The target is a bacterial FlgD/Vpr Ig-like domain-containing protein, possibly a single domain of it: MKNSILSGPLNQKKQIPKKYALYQNYPNPFNPTTVIRYDLPFAGRVDLEIYNILGQRVKTLVSAYQSAGRKSVVWDGKNDAGNLVSSGIYIYRMKTAKFRKCLKLVVLK

The starting binder is a nanobody (VHH): QVQLQESGGGLVQAGGSLRLSCAVSGSGYRTLESGWYRQAPGKQREFVASITNNGITNYRDSVKGRFTISRDNAKNTVYLQMNSLKPEDTAVYYCNAEALDLRDLTSLREYWGQGTQVTVSS

The site combines a strand surface, including the target's Tyr51, Ile91, Arg93, Lys95 and Arg100 to Lys104, with a loop from its Ile53 to Arg57. Numbering is sequential along each chain and follows no antibody scheme. All structures and binding effects here are computed predictions, not experimental results. Each variant alters the best binder so far, the incumbent, and is compared with it.

Changing asparagine 53 to tyrosine in CDR2 is predicted to be deleterious. The asparagine hydrogen bonds to the backbone of target Leu54 and rests against Gly55. Tyrosine loses that bond and only grazes the loop, suggesting that the ring fits poorly here.

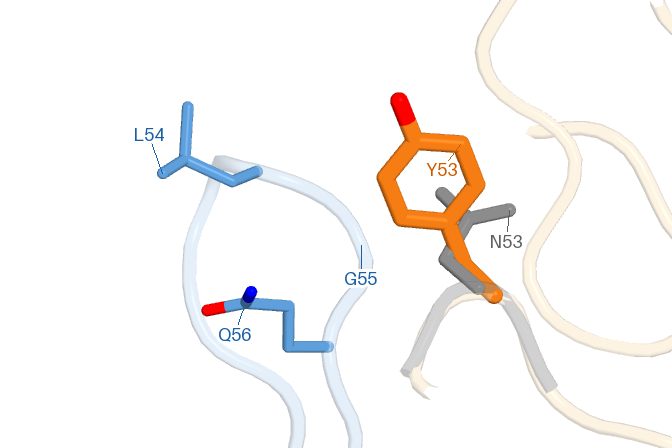
Asparagine 53 to tyrosine beside target Leu54, Gly55 and Gln56, with the old side chain gray, the new one orange and target residues blue. Here and below, any dashes link polar atoms that lie close in one sampled model; the text goes by what most predictions agree on, which may be fewer bonds.

With leucine 32 to tyrosine and asparagine 53 to aspartate, predicted affinity is much lower. The original residues, in CDR1 and CDR2, meet the target around Tyr51, Leu54 and Gly55. The variant cannot be placed reliably, so neither change can be singled out.

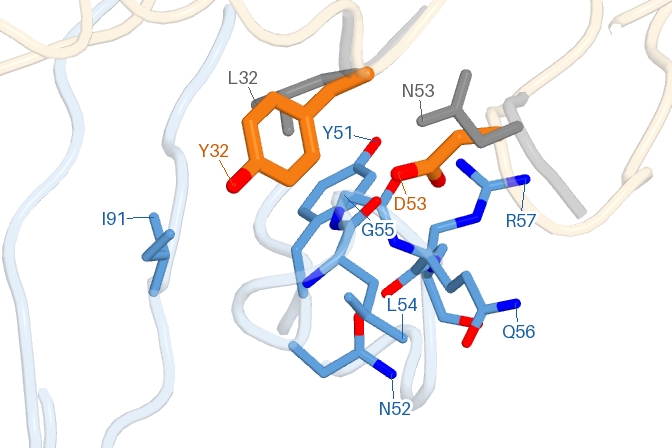
Leucine 32 to tyrosine and asparagine 53 to aspartate, overlaid on the incumbent's pose near target Tyr51 and Leu54 to Arg57.

Leucine 32 to histidine with asparagine 53 to valine is predicted to bind worse. Histidine keeps leucine's contacts with target Tyr51 and Gly55. Valine still meets Gly55, but its side chain cannot hydrogen bond to the Leu54 backbone, which may contribute to the decline.

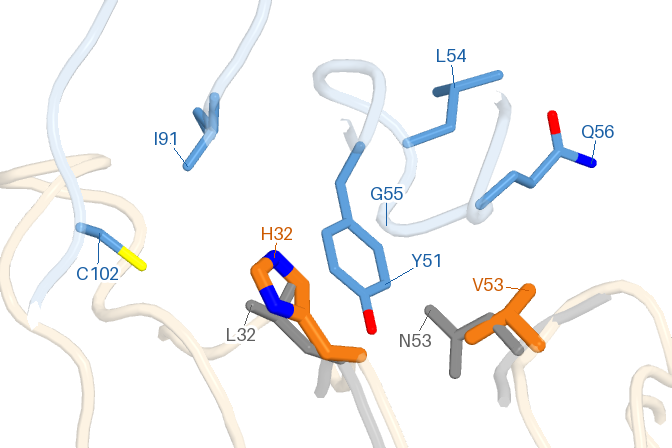
Leucine 32 to histidine and asparagine 53 to valine near target Tyr51, Leu54 and Gly55.

When leucine 32 to methionine accompanies threonine 52 to arginine, the modelled interface deteriorates sharply. No dependable pose emerges. The CDR2 threonine lies against target Arg57, so an arginine there could bring crowding and repulsion, though the methionine may share responsibility.

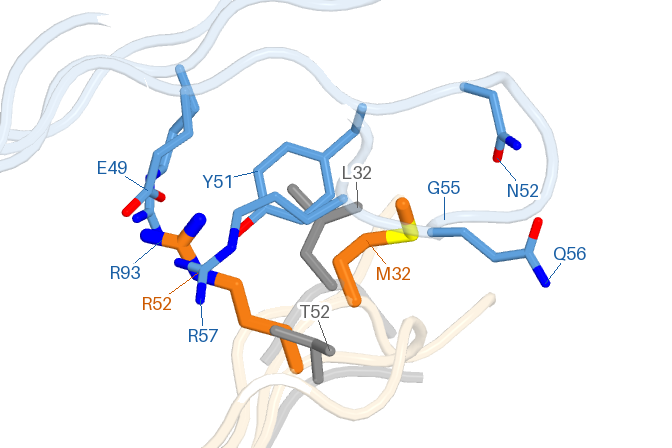
Leucine 32 to methionine and threonine 52 to arginine, overlaid on the incumbent's pose near target Tyr51, Gly55 and Arg57.

Asparagine 53 to serine lowers predicted affinity. Serine hydrogen bonds to the backbone of target Gly55 instead of Leu54. Binder Leu105 gains contact with target Ile53, while binder Leu108 leaves target Arg100. The shorter polar group appears to be an incomplete substitute.

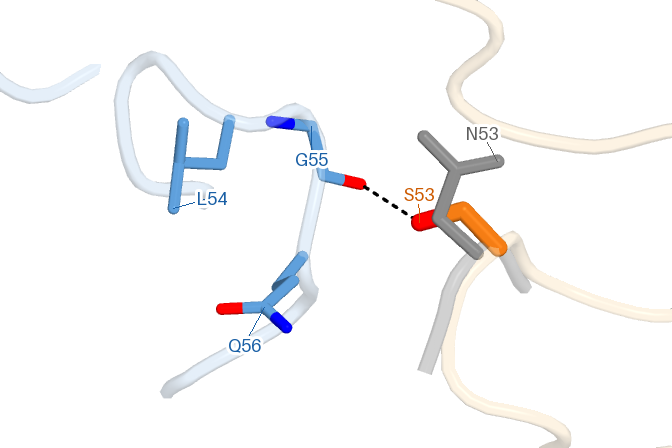
Asparagine 53 to serine beside target Leu54, Gly55 and Gln56.

In CDR3, glutamate 98 to serine is predicted to be deleterious. Glutamate forms salt bridges with target Arg93 and Arg100. Serine offers just a hydrogen bond to Arg100, as does binder Tyr37 in this variant. Neutral bonds apparently cannot replace a negative charge in this basic patch.

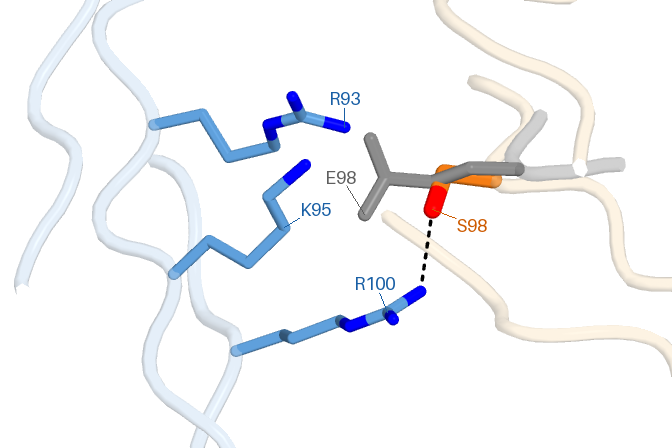
Glutamate 98 to serine among target Arg93, Lys95 and Arg100.

A variant combining asparagine 54 to histidine, threonine 106 to isoleucine and leucine 108 to glutamate is predicted to bind far worse. The incumbent's Asn54 bonds to the backbone of target Arg57, while its Thr106 and Leu108 cover the strands around target Arg93 and Arg100 to Lys104. The variant's placement is uncertain, leaving the cause unresolved.

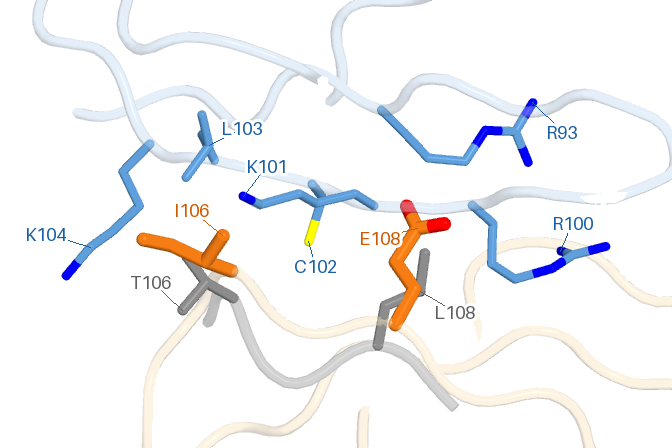
Threonine 106 to isoleucine and leucine 108 to glutamate, overlaid on the incumbent's pose near target Arg93 and Arg100 to Lys104.

Leucine 105 to aspartate, in CDR3, makes predicted affinity much lower. Aspartate keeps leucine's contact with target Lys104 and even adds a salt bridge to it, but binder Thr52 loses contact with target Arg57 and binder Glu98 lies less closely against target Arg93. The new ion pair may not repay the cost of replacing nonpolar surface with a partly buried charge.

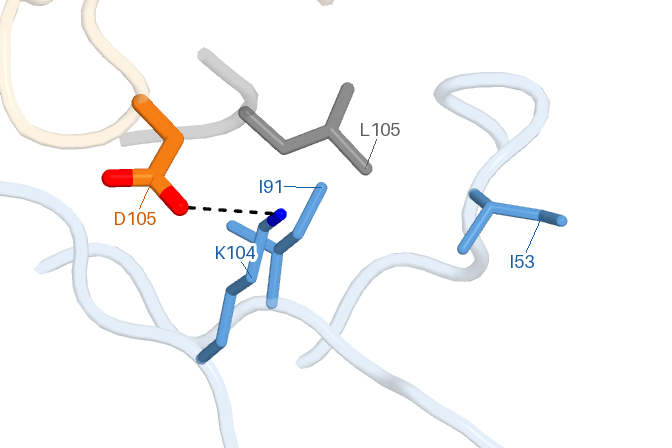
Leucine 105 to aspartate near target Ile53, Ile91 and Lys104.

Together, leucine 32 to tyrosine, asparagine 54 to leucine and glutamate 110 to arginine are predicted to be strongly deleterious. The model finds no trustworthy arrangement. Leucine lacks the amide that could bond to the backbone of target Arg57, and arginine reverses a CDR3 charge paired with target Arg100. Either could matter, as could the bulkier tyrosine.

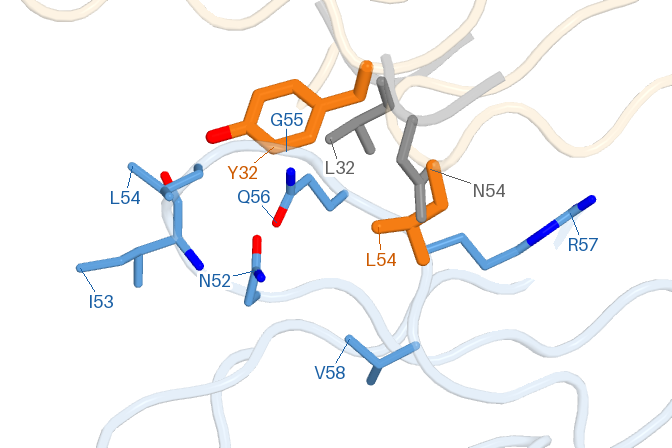
Leucine 32 to tyrosine and asparagine 54 to leucine, overlaid on the incumbent's pose along target Asn52 to Val58.

With arginine 30 to histidine and isoleucine 56 to aspartate, the modelled interface deteriorates severely. In the incumbent, the CDR1 arginine lies along target Leu54 and Gly55, and the CDR2 isoleucine against target Arg57. An acid near Arg57 might seem attractive, but the variant has no reliable pose to explain the result.

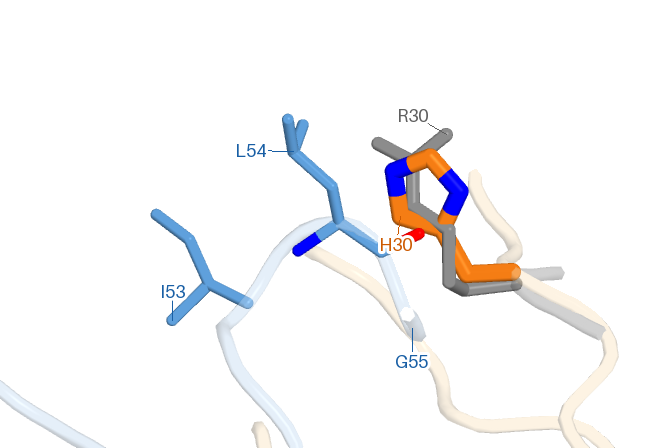
Arginine 30 to histidine near target Ile53, Leu54 and Gly55.

Arginine 30 to glutamate with asparagine 53 to lysine is predicted to be neutral. Glutamate retains contact with target Leu54 but not Gly55, and lysine trades the backbone bond for contact along target Gly55 and Gln56. That bond is therefore dispensable in this combination, although the two changes could offset each other.

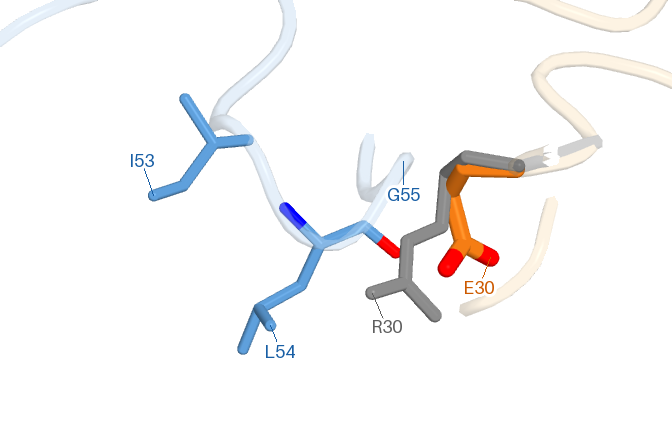
Arginine 30 to glutamate near target Ile53, Leu54 and Gly55.

Glutamate 98 to aspartate is predicted to be beneficial. The shorter acid keeps the salt bridges to target Arg93 and Arg100, with less close contact against Arg93. Set beside serine, this supports the value of the charge, but the contacts do not explain the gain over glutamate. This variant becomes the incumbent.

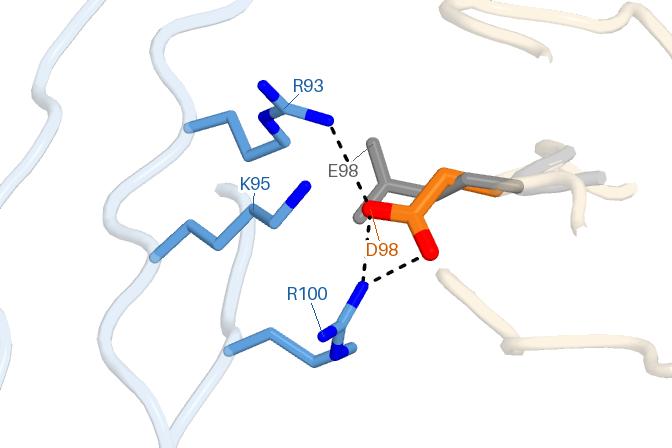
Glutamate 98 to aspartate among target Arg93, Lys95 and Arg100.

Asparagine 53 to tyrosine, asparagine 54 to glutamine and isoleucine 56 to valine give much lower predicted affinity. Glutamine preserves the bond to the backbone of target Arg57, but tyrosine only skims the loop and valine scarcely reaches Arg57. Binder Thr52 and Glu33 also lose their contacts with that arginine, suggesting a looser hold on the whole loop.

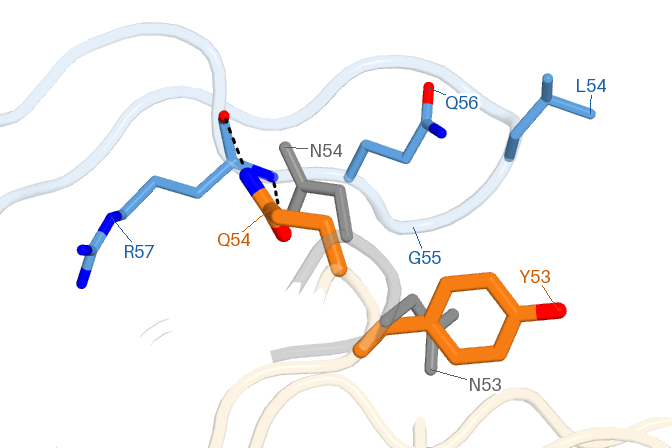
Asparagine 53 to tyrosine and asparagine 54 to glutamine along target Leu54 to Arg57.

With serine 34 to threonine and threonine 106 to asparagine, the modelled interface improves. Binder Asn106 stays against target Leu103 and adds a hydrogen bond to the backbone of Lys104. Position 34 in CDR1 makes no lasting target contact before or after, but could act indirectly, so the new bond is only a plausible explanation. Binder Glu33 loses a salt bridge to target Arg57 and sits near the like-charged Glu49. Both changes pass into the incumbent.

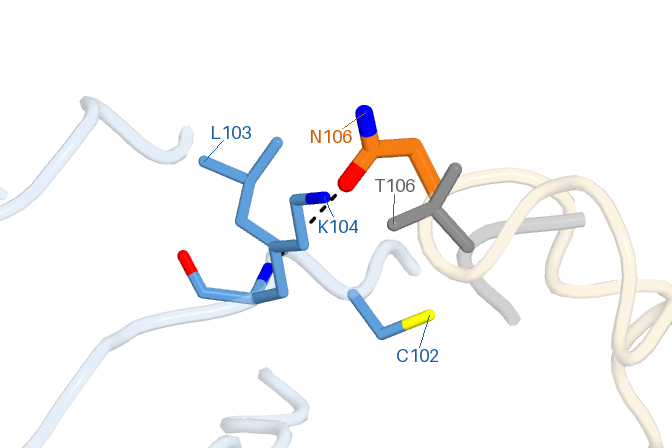
Threonine 106 to asparagine beside target Cys102, Leu103 and Lys104.

Asparagine 53 to glycine with asparagine 58 to lysine leaves predicted affinity about the same. Glycine bonds through its own backbone to target Gly55, replacing the bond to Leu54. At CDR2 position 58, previously without steady contact, lysine forms salt bridges with target Asp47 and Glu49 but also approaches the positive Arg57 and Arg93. Gains and losses may cancel, and the incumbent stands.

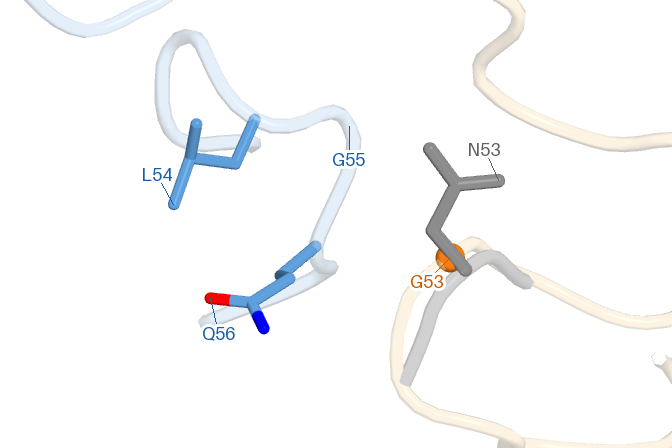
Asparagine 53 to glycine beside target Leu54, Gly55 and Gln56.

Combining asparagine 58 to lysine, aspartate 98 to glutamate and leucine 100 to valine is predicted to bind better. Lysine again reaches target Asp47 and Glu49, this time with binder Asn53 intact. The restored glutamate bridges target Lys95 as well as Arg93 and Arg100. The smaller CDR3 valine only brushes target Ile91, which binder Leu32 now contacts. The broader charge network may explain the gain, but no change is isolated. All three are kept.

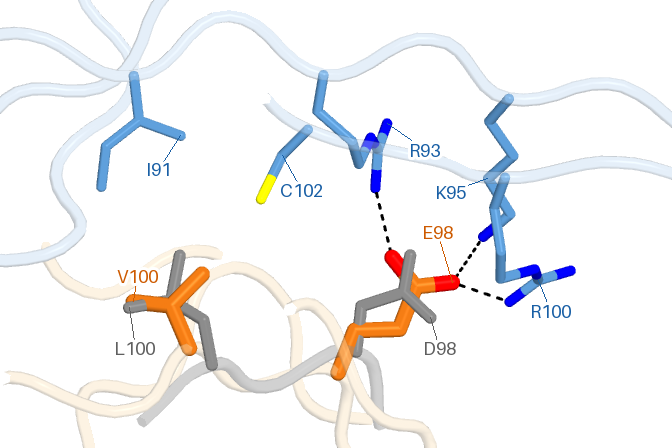
Aspartate 98 to glutamate and leucine 100 to valine near target Ile91, Arg93, Lys95, Arg100 and Cys102.

This variant is the best overall, with a confidently modelled interface and much higher predicted affinity than the start. It carries Thr34, Lys58, Val100 and Asn106, with position 98 back at glutamate: QVQLQESGGGLVQAGGSLRLSCAVSGSGYRTLETGWYRQAPGKQREFVASITNNGITKYRDSVKGRFTISRDNAKNTVYLQMNSLKPEDTAVYYCNAEAVDLRDLNSLREYWGQGTQVTVSS

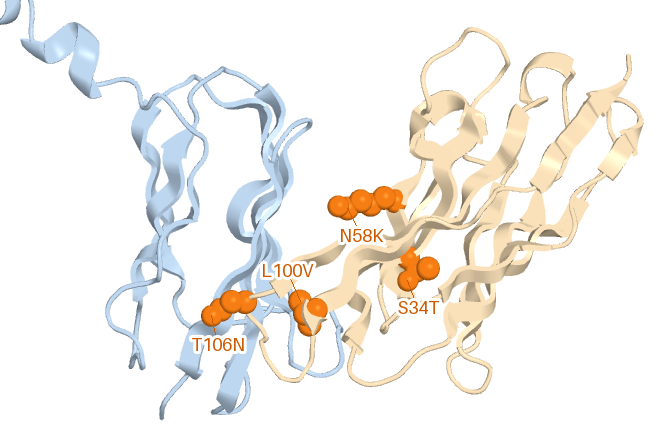
The final complex, with the target pale blue, the binder pale orange and side chains that differ from the start as orange spheres.

The predictions favor acidic binder residues facing the target's Arg93, Lys95 and Arg100. Position 98 works as aspartate or glutamate, with the preference possibly depending on context, and binder Glu33 and Glu110 complete the network. Lysine at binder position 58 can reach the target's acidic pair, though its own contribution is untested.

Around these charges, the predictions favor keeping leucines at binder positions 32, 105 and 108, against target Tyr51, Ile91 and the strand ending at Lys104. The evidence is direct only for 105. Asparagines at binder positions 53, 54 and 106 supply hydrogen bonds to the target backbone, while binder Arg30 and Ile56 flank the target loop.

The changes to avoid, on these predictions, are serine at binder position 98, tyrosine or serine at 53, and aspartate at 105, where even a new salt bridge accompanies a large loss.